# Side chains at a minibinder interface

The target is a NERD domain-containing protein.

Target sequence: MEDPGEHLVGQYLKEIKNCDFVEFNLQTKKVQGEIDVVGINSSDKIVYICEVATHLGGLQYVKNNQPDNVGRFIKKFEKDINYANNNFINFKKVFMLWTPIIIKPKKETKHNQWRDLENIEKHFKKKYNIQLEIIYNEGYYECINQLRTVAKNTTYAMTSPIMRFLQIEEKLKKITKNRNQIPPSVMQI

Starting binder sequence: MTPEQRRGIEELESTGIPDILVQYGKRNGEDAAVRVMATALAKAVPALSDEDKAAFLAKFRERMRQ

The two are predicted to dock like this:
């Protein structure tokens, strides 16, 4: 029902991309499969179409005992492009892959997530003239930091569990920092 | 309703937004989906009368019930 990684993406679309609303696991009526997260910015006429793979070991998809990261996401995003072109003709269309951890191998290996991301990106640029936005590693962490800034600067209690947790964390950091700055003249034995 | 307003409604209805909000309503409740649809309608057709808004939203609510 709700995947924590998908909910983080949904909050990013709402708070940072100013989407009016987001929907999760969108069922497409005429094509089997679903879109993990869709966000709509009605004012700017932008649709965000996101695929989410939240794995701390990175992308390790296999099919018939062979690496399948590239094939998997080509299939997913081709479905998504078809959907967007049929349903959001006059919208700017932004396609995003959210995958927090991508491990760069130290040696040449059959399973190379780093190379797989490059091949996915090149495929969509070459075939569709689409710059797929891939959010991973430092870029993923920066997106979390943007949400932390929103949480820090929001004075009312946010209803999103992720955003409320960030509000609590930011408050605790402030309290802990102030306590560590007690002048020596006020210290007790 | 003006011809421009009618075109705006037709454009909104031609997007995937109504279908997305039907699914949204099944997960979050009809009233929540209607509130979001009302916002999208106001942005797409900002000068729409209260009567025409109510008619559109009633049609959308019926769509969710199918």

All structures and binding effects described here are computed, not measured.

## Helix 2 and the target's strand

What effect does the binder change Leu21Trp/Gln23Thr have on affinity? Predicted affinity falls sharply. In the starting design, Leu21 rests against target Phe21, while Gln23 hydrogen-bonds to target Glu23 and the backbone of target Phe24, Asn25 and Gln27. The candidate cannot be placed reliably on the target. Tryptophan's bulk or threonine's poor fit in helices could be responsible, but the pair does not separate them.

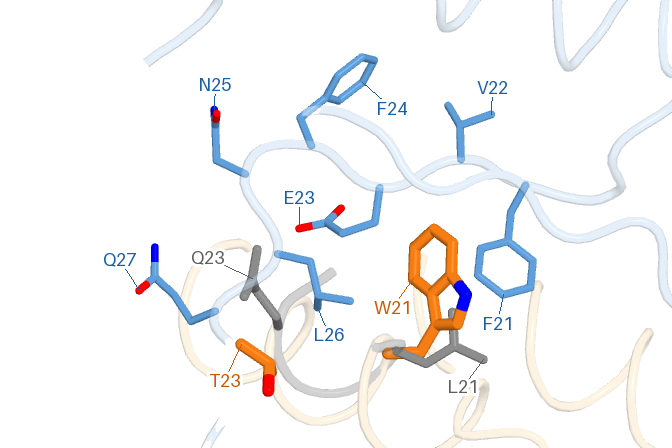
Leu21Trp/Gln23Thr laid onto the earlier pose near target Phe21 through Gln27, with old side chains gray, new ones orange and target residues blue. Throughout, dashed lines are the polar contacts of just the one model drawn; the discussion ignores those that don't recur across predictions.

Should we expect Gln23His alone to boost binding? No, expect a steep decline. Glutamine lies against target Glu23 and Leu26, whereas histidine yields no dependable bound structure. Its rigid ring may fit badly so close to the target's backbone.

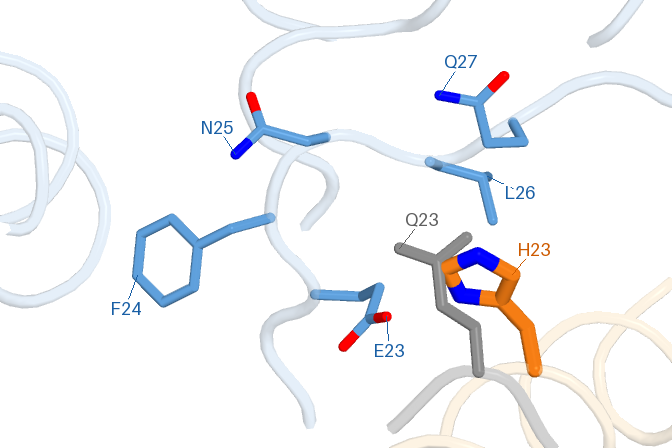
Gln23His beside target Glu23 through Gln27.

Does Arg27Lys enhance binding? No, it greatly reduces predicted binding. Binder Arg27 forms a salt bridge with target Glu23 and leans on target Phe24. Lysine keeps the charge, yet the binder's placement becomes uncertain, suggesting that arginine's reach and flat guanidinium group matter too.

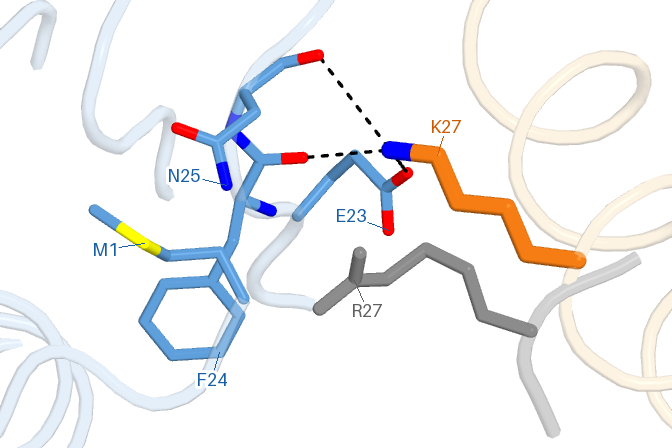
Arg27Lys near target Glu23, Phe24 and Asn25.

## Helix 4 and the edges of the interface

Is binding enhanced by Arg63His? Yes, modelled binding improves, and this candidate becomes the working design. Neither residue at this helix 4 position keeps a contact with the target. Binder Arg27 gains a hydrogen bond to the backbone of target Phe24, so the benefit may be indirect, though the contacts do not show how it arises.

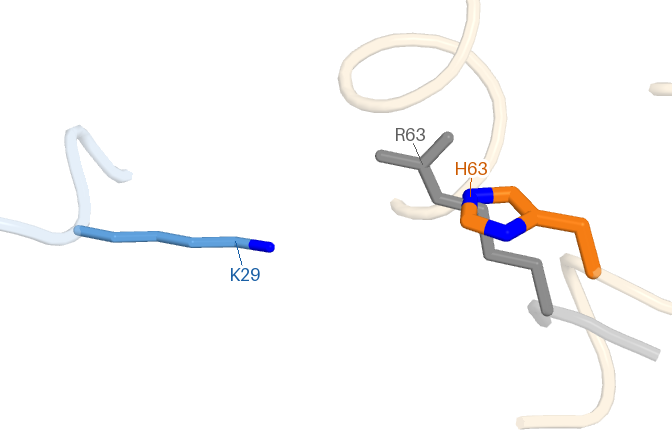
Arg63His with target Lys29.

Would Thr15Trp be a gain or a loss? A large predicted loss. Thr15 sits in a binder loop against target Phe88, and with tryptophan no trustworthy complex emerges. The loop may lack room for so large a ring.

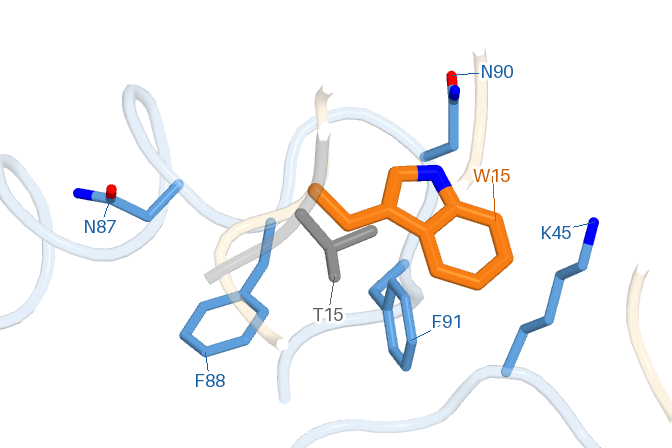
Thr15Trp near target Asn87, Phe88, Asn90 and Phe91.

Consider Thr15His/Lys43Arg. Does it raise, lower or preserve binding? It lowers computed binding greatly. His15 spreads along target Phe88 through Phe91 and hydrogen-bonds to the backbone of target Asn87. On helix 3, Arg43 keeps lysine's salt bridge with target Asp20 and adds hydrogen bonds to target Ser43 and the backbone of target Asn18.

Binder Arg27, however, loses its hydrogen bond to target Phe24. The contacts do not readily explain so large a drop, and neither change can be blamed alone.

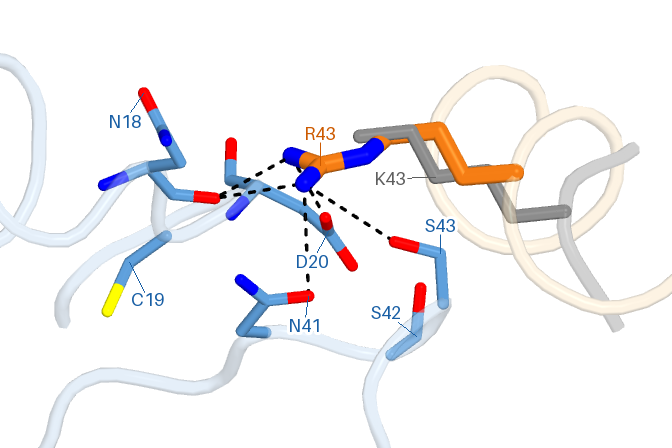
Lys43Arg near target Asn18, Asp20, Ser42 and Ser43.

## Along helix 2

How does Leu21Ala affect affinity? Predicted affinity decreases. Leucine reaches target Phe21, while alanine makes no lasting contact, so lost hydrophobic packing is the likely cause. New contacts from binder Glu11 to target Asn90 and from binder Thr39 to target Asp20 apparently do not compensate.

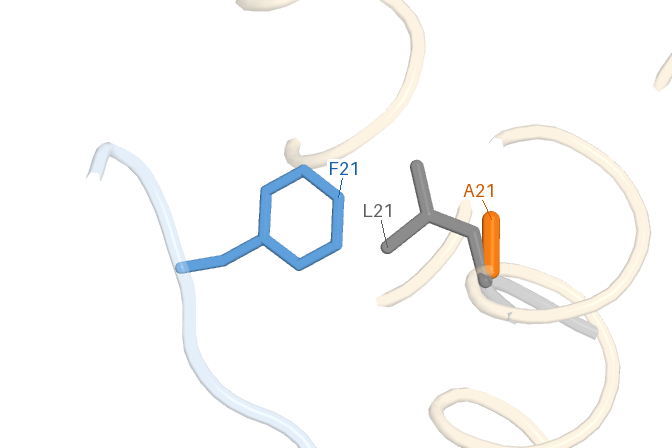
Leu21Ala beside target Phe21.

Should we expect a boost from Arg27Tyr? No, expect a large decline. Tyrosine only grazes target Glu23, giving up arginine's salt bridge there along with its packing and backbone hydrogen bond at target Phe24. Taken with the lysine result, this suggests that the site needs both arginine's charge and its shape.

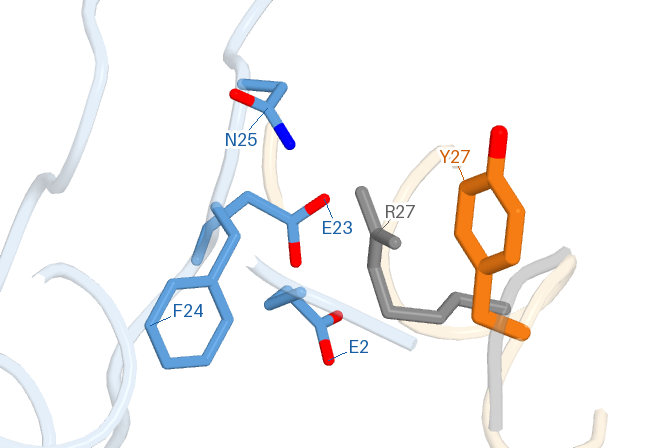
Arg27Tyr near target Glu2, Glu23 and Phe24.

Does Gly25Ser enhance binding? Yes, it enhances predicted binding and joins Arg63His in the working design. Neither glycine nor serine steadily touches the target, although binder Glu11 gains a hydrogen bond to target Asn90. Replacing a flexible glycine may steady helix 2, which supplies much of the interface.

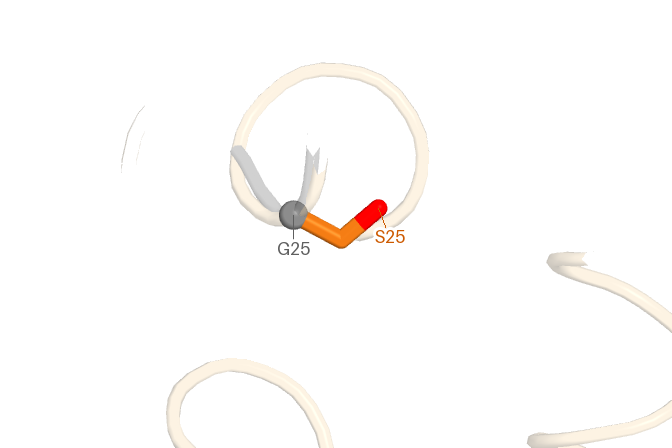
Gly25Ser, with no target residue close enough to draw.

## Helices 3 and 4

Is binding enhanced by Met64Leu? No, modelled binding is essentially unaltered, and the working design keeps methionine. One hydrophobic side chain replaces another on helix 4, and neither engages the target.

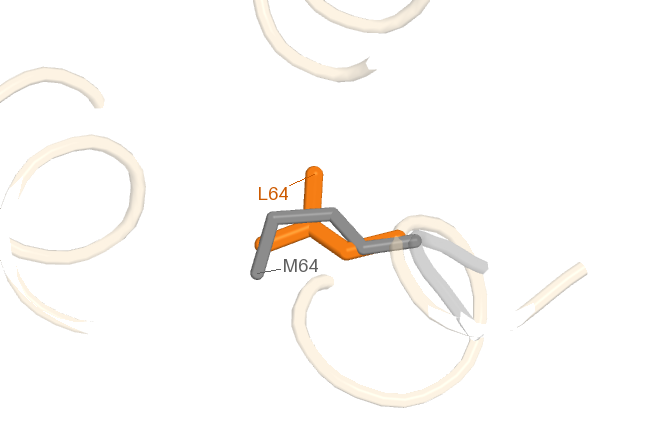
Met64Leu, with no target residue in drawing range.

Would Ala40Val/Ala44Met be a gain or a loss? A predicted gain, and both changes enter the working design. On binder helix 3, Ala40 only brushes target Ser42, and Ala44 has no stable partner. Val40 now fits against target Phe21 and Ser42, while Met44 reaches target Phe91.

Binder Ile17 also gains packing against both phenylalanines, and binder Lys43 against target Asp20, although hydrogen bonds to target Asn90 and Ser43 disappear. Fuller coverage of the aromatic surface probably explains the gain, but the credit belongs to the pair.

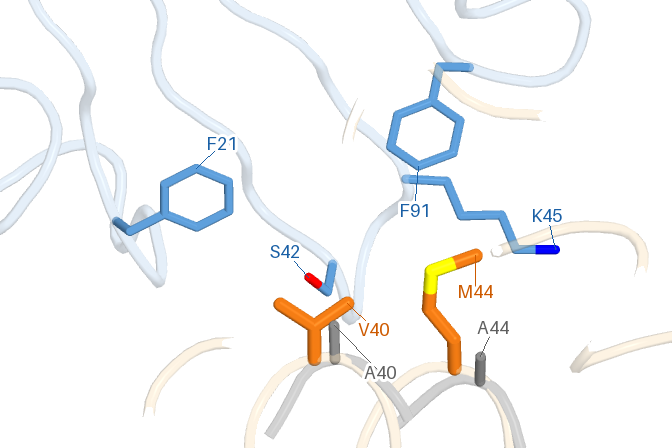
Ala40Val/Ala44Met near target Phe21, Ser42, Lys45 and Phe91.

## Helices 1 and 2

Consider Glu11Leu/Ile17Trp. Does it raise, lower or preserve binding? It lowers predicted binding sharply. Leucine on helix 1 cannot keep glutamate's salt bridge with target Lys45. Trp17 retains isoleucine's contacts with target Phe21 and Ile40 but loses target Phe88 and Phe91.

Despite new contacts elsewhere, binder Thr15 also leaves target Phe88, and target Glu23 loses its packing with binder Ile20 and its hydrogen bond with binder Gln23. A bulky ring displacing helix 2 would fit this pattern, though neither change is tested alone.

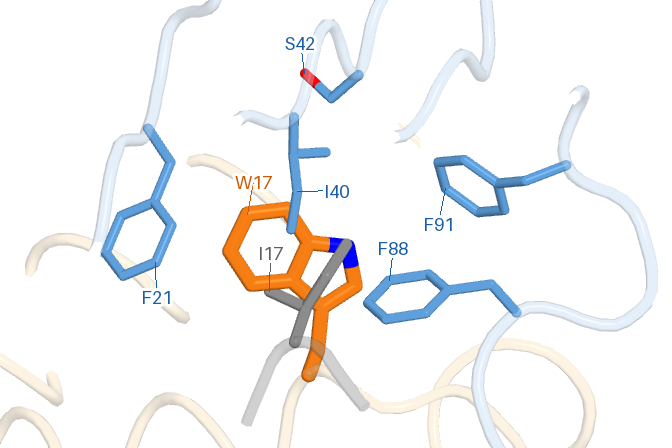
Ile17Trp among target Phe21, Ile40, Phe88 and Phe91.

What does Asp19Tyr do to affinity? It has no discernible predicted effect, so Asp19 stays. Tyrosine gives up the salt bridge with target Lys29 but still lies against that residue, adding packing with target Leu26 and a hydrogen bond to the backbone of target Gln27. Binder Ile17 loses touch with target Phe91. The gains and losses may simply cancel.

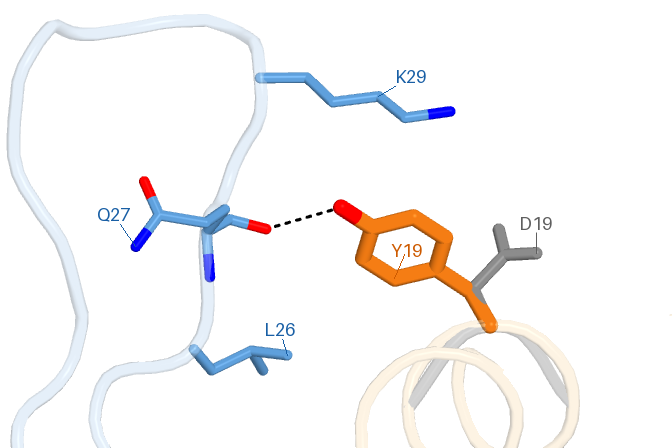
Asp19Tyr beside target Leu26, Gln27 and Lys29.

Should we expect Ile17Glu/Ile20Tyr to boost binding? No, expect a severe decline. Between them, these isoleucines cover target Phe21, Leu26, Ile40, Phe88 and Phe91, and without them the binder finds no convincing position. Burying a charge at position 17 or crowding position 20 could each disrupt this hydrophobic patch.

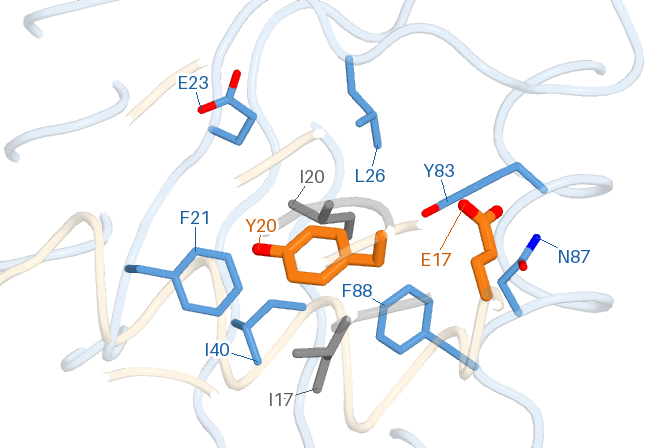
Ile17Glu/Ile20Tyr laid onto the earlier pose near target Phe21, Leu26, Ile40 and Phe88.

Does Glu11Asp/Gln23Ala enhance binding? No, computed binding is about the same, and neither change is kept. The shorter Asp11 loses the salt bridge with target Lys45. Ala23 sheds glutamine's hydrogen bonds and only skims target Glu23 and Leu26, while binder Asp19 switches its salt bridge from target Lys29 to Lys30.

Unless the changes offset each other, those lost polar contacts contribute little overall, perhaps because water can replace them. The earlier histidine result therefore more likely reflects poor fit than missing hydrogen bonds.

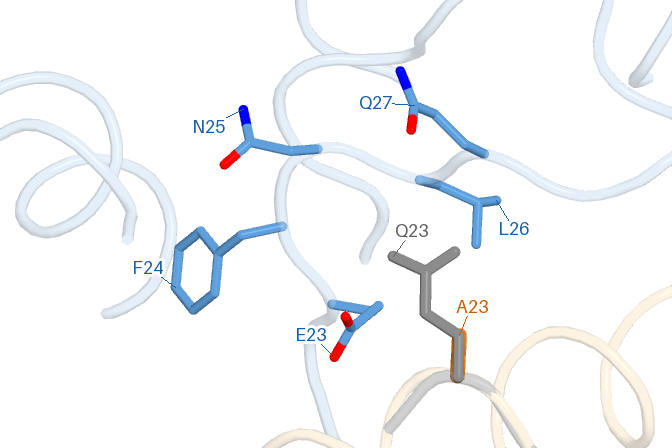
Gln23Ala beside target Glu23 through Gln27.

## The whole interface

The best design carries Gly25Ser/Ala40Val/Ala44Met/Arg63His. It is predicted to bind far better than the starting design, and its interface is modelled with confidence.

Final binder sequence: MTPEQRRGIEELESTGIPDILVQYSKRNGEDAAVRVMATVLAKMVPALSDEDKAAFLAKFREHMRQ

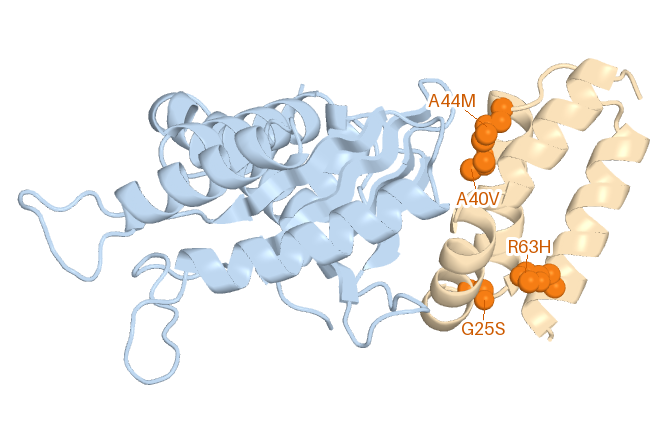
The final complex, with the target pale blue, the binder pale orange and the Gly25Ser/Ala40Val/Ala44Met/Arg63His side chains as orange spheres.

The predictions favor a binder that covers target Phe21, Phe88 and Phe91 with medium-sized hydrophobic side chains: Ile17, Ile20 and Leu21 on helix 2, joined by Val40 and Met44 on helix 3. Beside that patch, they favor arginine at binder position 27, facing target Glu23 and Phe24, and a compact threonine at position 15. Binder Ser25 and His63 appear to help indirectly. Binder Lys43 pairs with target Asp20, while the polar contacts of binder positions 11, 19 and 23 seem more negotiable.

The predictions argue against tryptophan at binder position 15, histidine at 23, alanine at 21, and lysine or tyrosine at 27. Bulk or charge at 17 and an aromatic ring at 20 also look unfavorable, although that evidence comes only from paired changes.